# Shaping a nanobody against a Chitiniphilus universal stress protein

The surface this nanobody covers is mostly helical, with a neighbouring strand at one edge, and it mixes acidic side chains with aromatic and aliphatic ones. It belongs to a universal stress protein from Chitiniphilus.

Target sequence: MLKILVPVDGSENAKRALAHVIELTQSGLPLQVHLLNVQSPLQSKISLNAIASQATLDAYFHELGDEALAAGLALLNQARVPYQYSVEFGPPAKTIVDEAQKRGCHRIVMGTRGFGLISNLVVGSIAYQVVHLSTLPVTLVQ

Starting nanobody: QVQLQESGGGLVQAGGSLRLSCAASGNTSNIKSMGWYRQAPGKEREFVAAIRLLDRKVYADSVKGRFTISRDNAKNTVYLQMNSLKPEDTAVYYCASNRLKYWGQGTQVTVSS

The predicted pose of the binder on its target:
């Protein structure tokens, strides 16, 4: 059974990447999805000291991760695609590649961009870095 | 635009139990998770438990096995069942939602030895 890591950030481009994977199941390809969100607390605009304890900060970033996962989880449930999901903390591209390897995924399917990208010709820095770092096949979806 | 109201606090002997409630009102359709936090006098507010998307439940290590969080979606209410209470559980307990944007006024829990 093919295991596919799909990182999402709540953007429409990430949603289209997941929809592509779901279409493969409807064509009869047996697969399962690991839906991943990566939170980067050190890159947050919010000071870590302003939120209080580490456990409180963890709860805050997990809620942000859940918000990013919610639409994808709804799509997977509606399509009855087998899945697992997680929120992980760390640098986005490295964390994506590390989670794909840790979970025994066969490939990564992701969007070319996140929030705020203007041009279809620009591959976002996270997608570029994942392609560079990954030893697994990476499918980029526009 | 979300209001949170805690209830169920009180005085209890060590080893006893309490059940806290947090009722949400207002624009509740976008609440993905709700959580409980507590603050003892002179200490920082600390995480206790949360119920997250798809009813995933998370507990602080200090309460795991003793506290149980649950939700009644029909009532927009989250509960915290607190068993085997210890004096160190004495605090004001707050409910929060929407990435800690909305907070209740708190309910006092006092555990006597």
């Amino acid at each position: 059974m093919l295991k596919i890591l799909v990182p999402v950030d709540g953007s429409e481009n990430a949603k289209r990447a997941l929809a592509h994977v779901i279409e493969l199941t409807q064509s009869g390809l047996p697969l399962q999805v690991h839906l991943l969100n990566v939170q980067s607390p050190l890159q947050s605009k919010i000071s870590l000291n302003a939120i209080a304890s580490q456990a409180t900060l963890d709860a805050y970033f997990h809620e942000l991760g859940d918000e990013a996962l919610a639409a994808g989880l709804a799509l997977l449930n509606q399509a009855r695609v087998p899945y697992q999901y997680s929120v992980e903390f760390g640098p986005p591209a490295k964390t994506i590649v590390d989670e794909a390897q840790k979970r025994g995924c066969h490939r990564i399917v992701m969007g070319t961009r996140g929030f705020g990208l203007i041009s279809n010709l620009v591959v976002g820095s996270i997608a570029y870095q994942v392609v560079h770092l990954s030893t697994l096949p990476v499918t980029l979806v526009q | 635009q979300v209001q949170l109201q805690e209830s169920g606090g009180g005085l209890v002997q060590a080893g006893g139990s309490l059940r806290l409630s947090c009722a949400a009102s207002g624009n509740t359709s976008n609440i993905k998770s709700m959580g409980w936090y507590r603050q003892a006098p002179g200490k920082e507010r600390e995480f206790v438990a949360a119920i997250r998307l798809l009813d995933r439940k998370v507990y602080a290590d200090s309460v795991k096995g003793r506290f149980t969080i649950s939700r009644d979606n029909a009532k927009n209410t989250v509960y915290l069942q607190m068993n085997s209470l210890k004096p160190e559980d004495t605090a004001v307990y707050y409910c929060a939602s929407n990435r800690l944007k909305y907070w209740g006024q708190g309910t006092q829990v006092t555990v006597s030895s």

Every structure and outcome here is computed, and none comes from an assay. Numbering runs sequentially along each chain, without an antibody numbering scheme. Each variant edits the nanobody and is compared with the template, the best design so far.

At the start, the binder's CDR1 offers a hydrogen bond from Ser33 to the target's Glu63. CDR2 meets the target's His62, Asp66, Ala70, Leu73 and Tyr85, while CDR3 lies against its Tyr60, Glu63, Leu64 and Glu67. The framework's Tyr37 and Phe47 rest on the target's Thr56 and Ala59.

## Valine in place of Arg56, tyrosine in place of Asn98

Q: Might this variant be expected to bind the target more poorly?

A: Yes, poorer binding is expected. In CDR2, Arg56 packs and hydrogen-bonds with the target's Tyr85, which the short, nonpolar valine hardly reaches. In CDR3, Tyr98 keeps the backbone hydrogen bond to the target's Glu63 and adds contact with Glu67, but the binder's Ser33 loses its bond to Glu63. The lost hydrogen bonds may outweigh the gains.

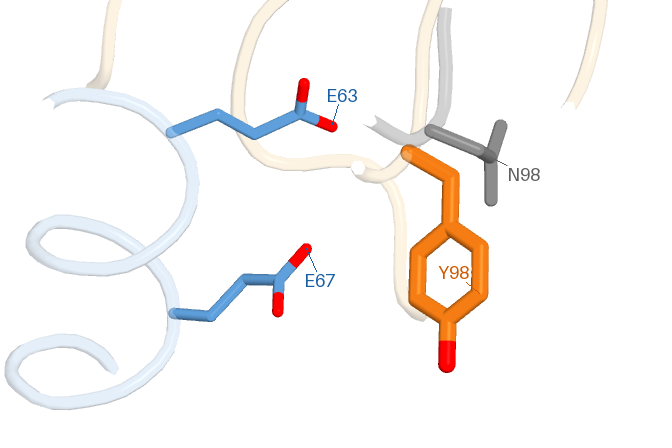
Tyrosine in place of Asn98 near the target's Glu63 and Glu67, with the old side chain gray, the new one orange and target residues blue. Only one of the repeated predictions is pictured each time, with dashes for its possible hydrogen bonds; the text goes by what most predictions agree on, which may be fewer bonds.

## Tyrosine in place of Leu54, serine in place of Arg99

Q: Would ordering this variant give us a better predicted binder?

A: No, a far worse one, with no reliable pose. In the template, Leu54 leans on the target's Tyr85, and Arg99 lies across its Tyr60, Glu63 and Leu64 and forms a salt bridge with Glu67. Either edit, or both, could be responsible.

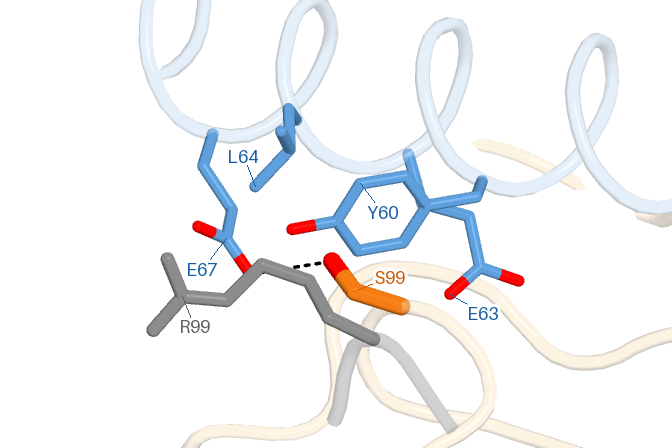
Serine in place of Arg99, with the target's Tyr60, Glu63, Leu64 and Glu67.

## Alanine in place of Arg99, methionine in place of Leu100

Q: How does this variant compare with the template in predicted affinity?

A: It outperforms the template and replaces it. Ala99 gives up the salt bridge to the target's Glu67 but still packs against Tyr60, Glu63 and Leu64, keeping its backbone hydrogen bond to Glu63. Where Leu100 touches only the target's Tyr60, the longer, flexible methionine also reaches Thr56 and Ala59. That broader packing may help, though the edits are not tested apart.

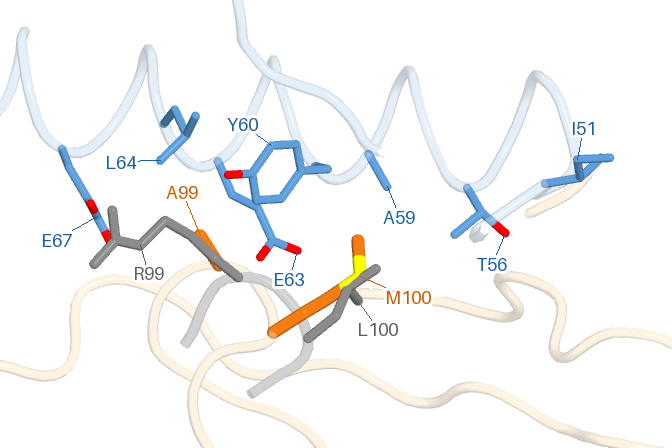
Alanine in place of Arg99 and methionine in place of Leu100, with target residues including Thr56, Ala59, Tyr60 and Glu63.

## Isoleucine in place of Lys32

Q: Is this edit bad news for predicted binding?

A: No, good news: predicted binding rises, and the edit joins the template. Lys32, in CDR1, touches only the target's Ala70, whereas isoleucine also packs against Asp66 and Glu67. Even acidic residues have nonpolar carbons, and a branched hydrocarbon seems to use them better here than lysine does.

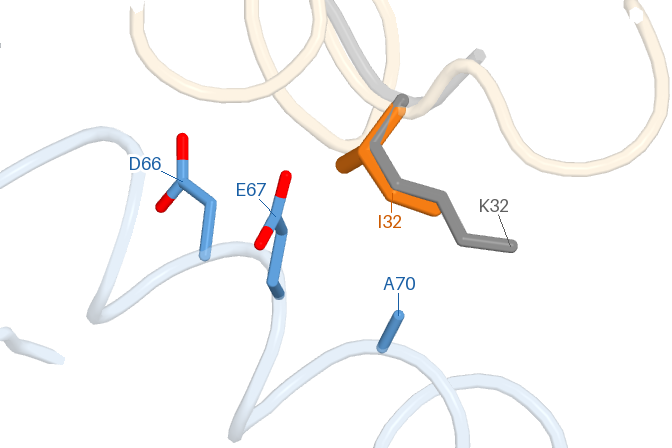
Isoleucine in place of Lys32, with the target's Asp66, Glu67 and Ala70.

## Aspartate in place of Ser33, isoleucine in place of Leu53

Q: Does this variant retain less predicted affinity than the template?

A: Yes, far less, and its position on the target is uncertain. Ser33 sits against the target's Glu63, so aspartate could bring like charges together. Leu53, in CDR2, covers the target's Asp66, Leu69, Ala70 and Leu73, and isoleucine branches differently. This pair alone cannot tell us which matters.

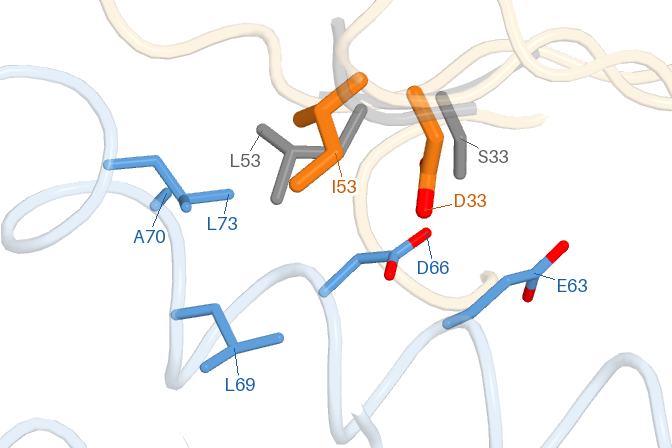
Aspartate in place of Ser33 and isoleucine in place of Leu53, with the target's Glu63, Asp66, Leu69, Ala70 and Leu73.

## Phenylalanine in place of Leu53

Q: Is this edit predicted to damage the interface?

A: Yes, binding likely suffers. The ring keeps leucine's contacts with the target's Asp66 and Leu73 but loses Leu69 and Ala70. Both side chains are hydrophobic, so shape is the probable problem: a flat ring seems to follow this helix less closely.

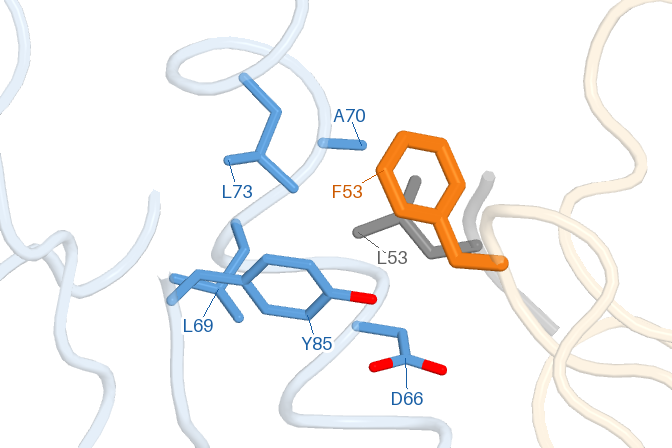
Phenylalanine in place of Leu53, with the target's Asp66, Leu69, Ala70, Leu73 and Tyr85.

## Tryptophan in place of Leu53

Q: Should we expect this variant to bind more poorly?

A: Yes, much poorer binding is expected, and no dependable pose emerges. Together with phenylalanine, this suggests that leucine's niche among the target's Asp66, Leu69, Ala70 and Leu73 has little room for large rings.

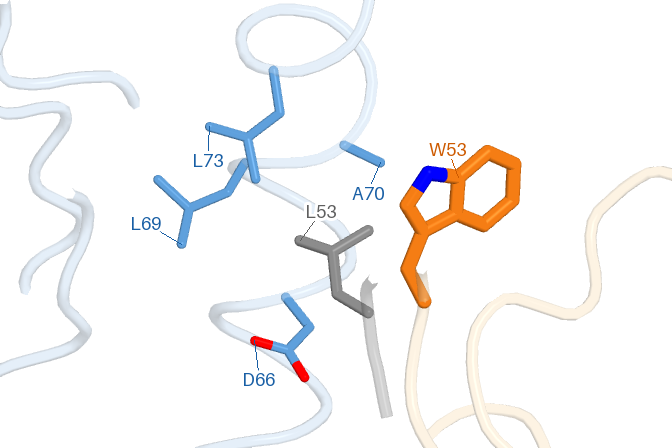
Tryptophan in place of Leu53, overlaid on the template's pose, with the target's Asp66, Leu69, Ala70 and Leu73.

## Proline in place of Leu54

Q: Would this edit give us a better predicted binder?

A: No, a far worse one. In this template Leu54 reaches the target's Leu73, Tyr83 and Tyr85, while proline keeps only Tyr85. The binder's Met100 also leaves the target's Thr56. Proline offers less reach and constrains the backbone, so it may both shrink the contact and distort CDR2.

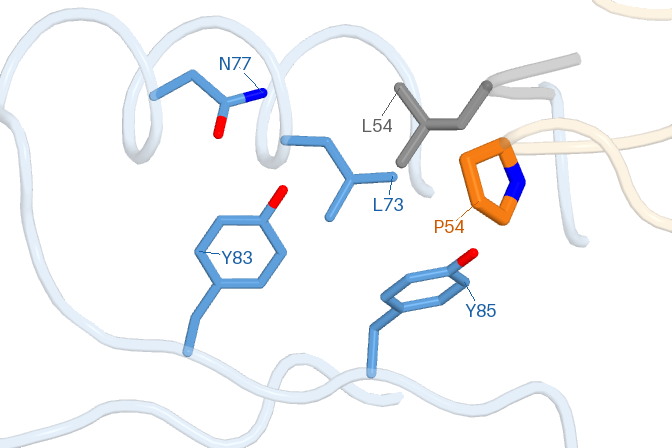
Proline in place of Leu54, with the target's Leu73, Asn77, Tyr83 and Tyr85.

## Lysine in place of Leu53, valine in place of Ala99

Q: Where does this variant stand against the template in predicted affinity?

A: It falls far short, and cannot be placed with confidence. Lysine would bring a charge to leucine's largely nonpolar site by the target's Ala70 and Leu73. Valine adds bulk where Ala99 meets the target's Tyr60, Glu63 and Leu64. Either could upset the fit.

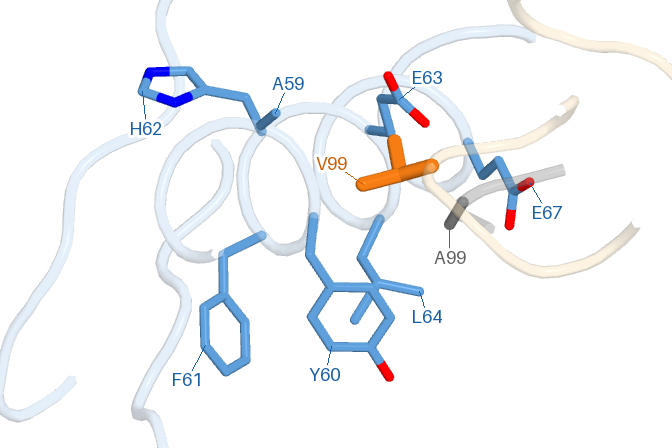
Valine in place of Ala99, overlaid on the template's pose, with target residues including Tyr60, Glu63 and Leu64.

## Leucine in place of Lys57, arginine in place of Lys101

Q: Does this pair spell trouble for predicted binding?

A: No, predicted binding rises, and both edits enter the template. Position 57, in CDR2, makes no lasting target contact before or after. Lys101, in CDR3, makes none either, but arginine, with its longer reach, forms a salt bridge with the target's Glu67. The binder's Ser33 also regains its hydrogen bond to the target's Glu63, while Ile32 loses Asp66. The bridge is a plausible contributor, though it is not isolated.

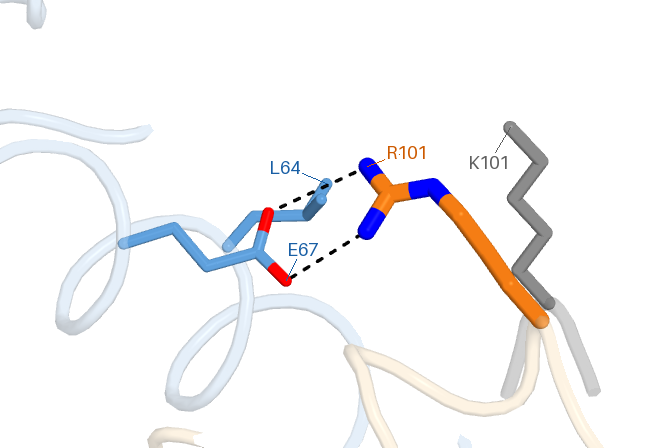
Arginine in place of Lys101, with the target's Leu64 and Glu67.

## Glutamine in place of Arg52, histidine in place of Leu53

Q: Is this variant predicted to retain less affinity than the template?

A: Yes, much less. In CDR2, neutral Gln52 stays on the target's His62 and hydrogen-bonds to Glu63, but loses arginine's salt bridge with Asp66. His53 keeps the target's Asp66 and Leu73 yet loses Ala70, as does the binder's Ile32. The new hydrogen bond apparently cannot repay the lost charge pairing and packing.

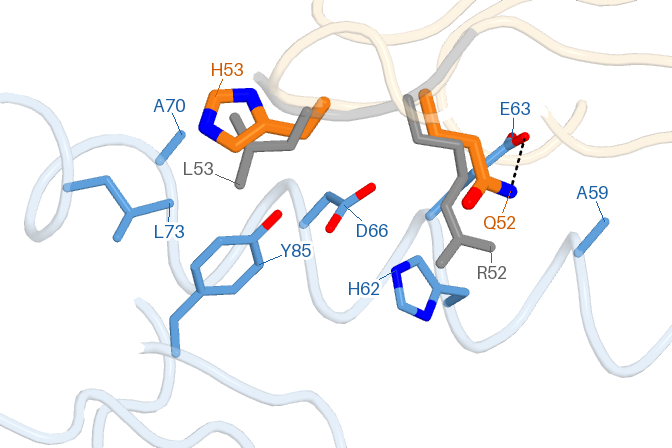
Glutamine in place of Arg52 and histidine in place of Leu53, with target residues including His62, Glu63, Asp66 and Leu73.

## Alanine in place of Leu53, histidine in place of Leu54

Q: Would these edits harm the modelled interface?

A: Yes, binding likely suffers badly. Ala53 holds on to the target's Asp66 but no longer reaches Ala70 or Leu73. His54 adds a hydrogen bond to the target's Tyr85, while the binder's Ile32, Ala99 and Met100 each lose a packing contact. Again, a polar gain seems not to make up for thinner packing.

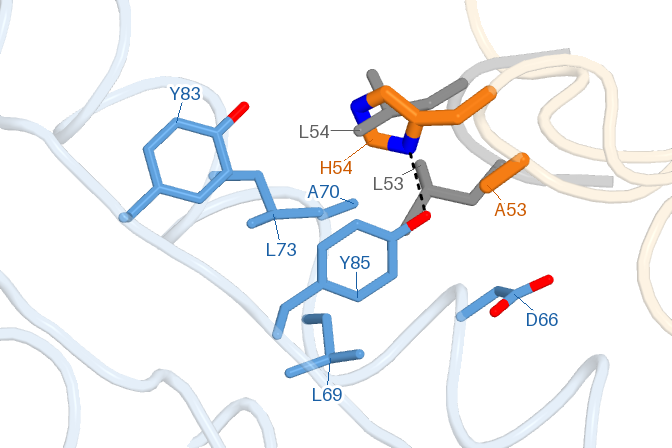
Alanine in place of Leu53 and histidine in place of Leu54, with target residues including Asp66, Ala70, Leu73 and Tyr85.

## Valine in place of Met34, lysine in place of Arg56

Q: Might we expect poorer binding from this variant?

A: No; predicted binding is similar, and the template stays. Neither position 34, in CDR1, nor position 56 touches the target consistently, before or after. Arg56 has already lost its original hold on the target's Tyr85, which may explain the tolerance.

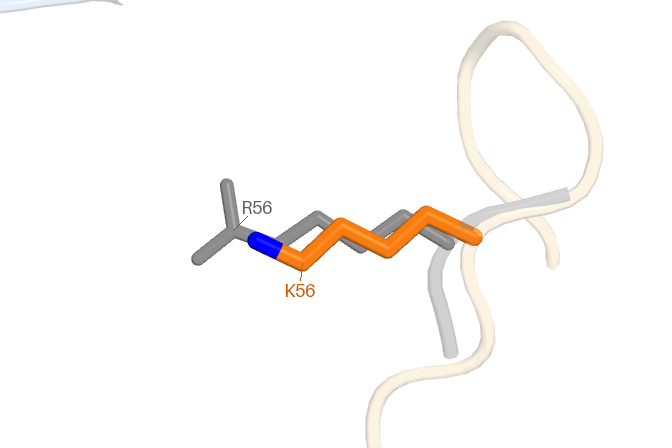
Lysine in place of Arg56, with no target residue close enough to be drawn.

## Leucine in place of Ser33, arginine in place of Leu53

Q: Would making this variant get us a better predicted binder?

A: No, a far worse one, lacking a trustworthy pose. Leucine cannot make Ser33's side-chain hydrogen bond to the target's Glu63, and arginine is long and charged for the site by the target's Ala70 and Leu73. Their effects cannot be separated.

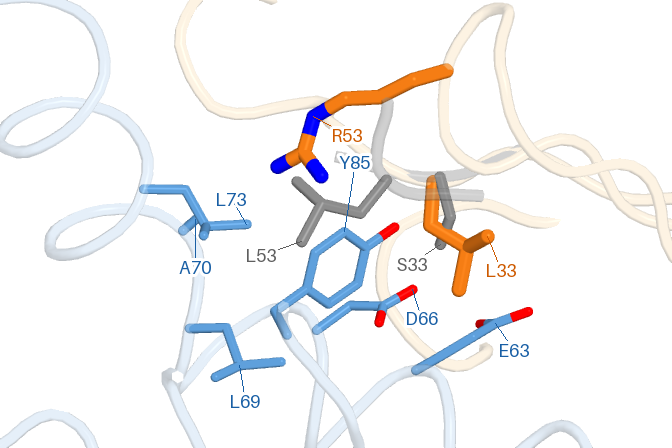
Leucine in place of Ser33 and arginine in place of Leu53, overlaid on the template's pose, with target residues including Glu63, Asp66, Ala70 and Leu73.

## Alanine in place of Leu54, threonine in place of Ala99

Q: How does this variant's predicted affinity compare with the template's?

A: It falls short. Ala54 still touches the target's Tyr85, and Thr99 keeps alanine's contacts while adding packing and a hydrogen bond to the target's Glu67. Elsewhere, the binder's Ser33 loses its bond to the target's Glu63, and Met100 slips off Thr56. With gains and losses mixed, the contacts give no clear explanation.

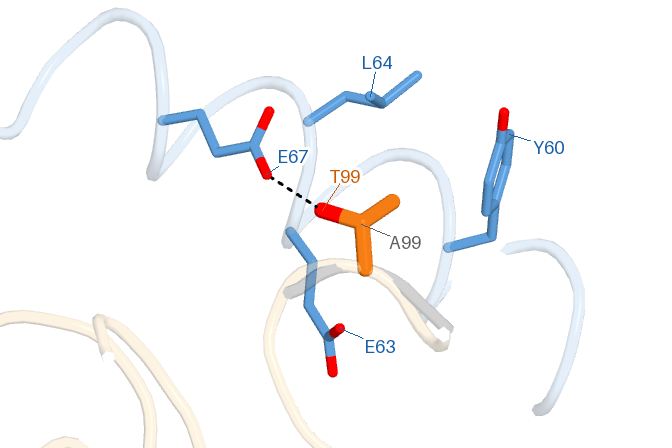
Threonine in place of Ala99, with the target's Tyr60, Glu63, Leu64 and Glu67.

## Arginine in place of Ser33, glycine in place of Ala99

Q: Are these edits bad news for predicted binding?

A: Yes, predicted binding suffers greatly, and no convincing pose remains. Arginine complements the charge of the target's Glu63 but may be too large for serine's place. Glycine removes the methyl group by the target's Tyr60 and Leu64 and may loosen CDR3.

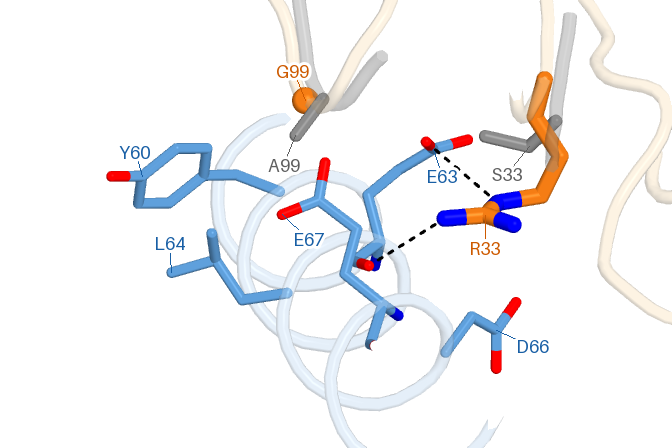
Arginine in place of Ser33 and glycine in place of Ala99, with the target's Tyr60, Glu63, Leu64, Asp66 and Glu67.

## Isoleucine in place of Leu53, glutamine in place of Arg101

Q: Does this variant hold less predicted affinity than the template?

A: No, it retains about the same, so the template stays. Ile53 preserves leucine's contacts with the target's Asp66, Ala70 and Leu73 and adds Tyr85, while Gln101 loses the salt bridge to the target's Glu67. Either the bridge is dispensable or the extra packing offsets it. Isoleucine's tolerance here also points to Asp33 as the trouble in their earlier pairing, though the template differs.

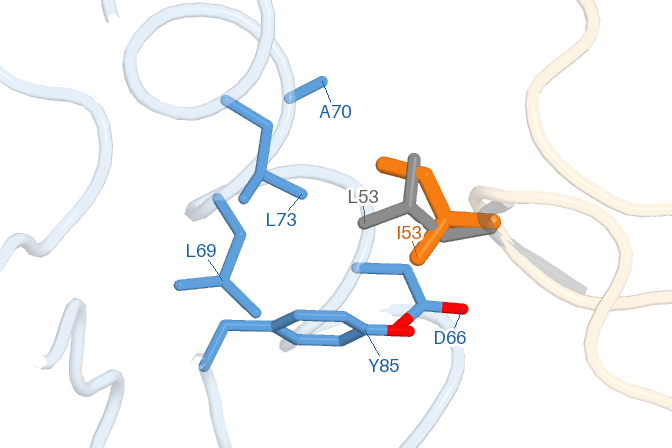
Isoleucine in place of Leu53, with the target's Asp66, Leu69, Ala70, Leu73 and Tyr85.

## What this target wants

The best design carries Ile32, Leu57, Ala99, Met100 and Arg101. It is predicted to bind far better than the starting nanobody, with a confidently modelled interface.

Final nanobody: QVQLQESGGGLVQAGGSLRLSCAASGNTSNIISMGWYRQAPGKEREFVAAIRLLDRLVYADSVKGRFTISRDNAKNTVYLQMNSLKPEDTAVYYCASNAMRYWGQGTQVTVSS

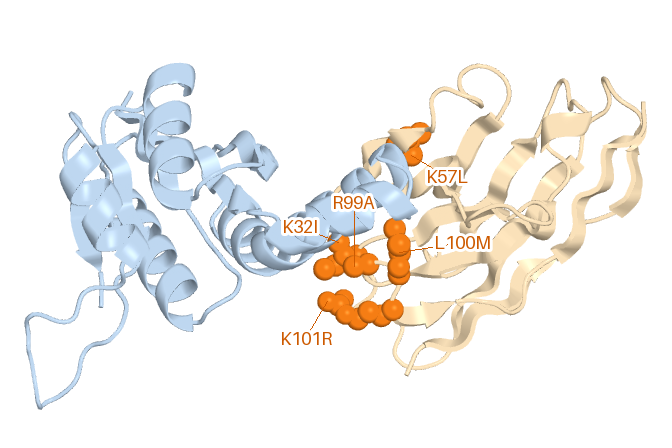
The final complex, with the target pale blue, the binder pale orange and the side chains that differ from the start as orange spheres.

The predictions favor close nonpolar packing along the target's helical face. Binder position 53 prefers leucine, or probably isoleucine, against the target's Ala70 and Leu73, with isoleucine at 32 covering Glu67 and Ala70. Leucine suits binder position 54, beside the target's Tyr85. Alanine at 99 and methionine at 100 work as a pair around the target's Tyr60, and the framework's Phe47 rests on its Thr56 and Ala59.

The favored polar contacts run from the binder's Ser33 to Glu63, Arg52 to Asp66 and, less decisively, Arg101 to Glu67. The predictions argue against large aromatic rings at binder position 53 and proline at 54. On evidence from paired edits only, they also discourage charged or tiny residues at 53, charged or bulky ones at 33, and trading packing for an extra hydrogen bond.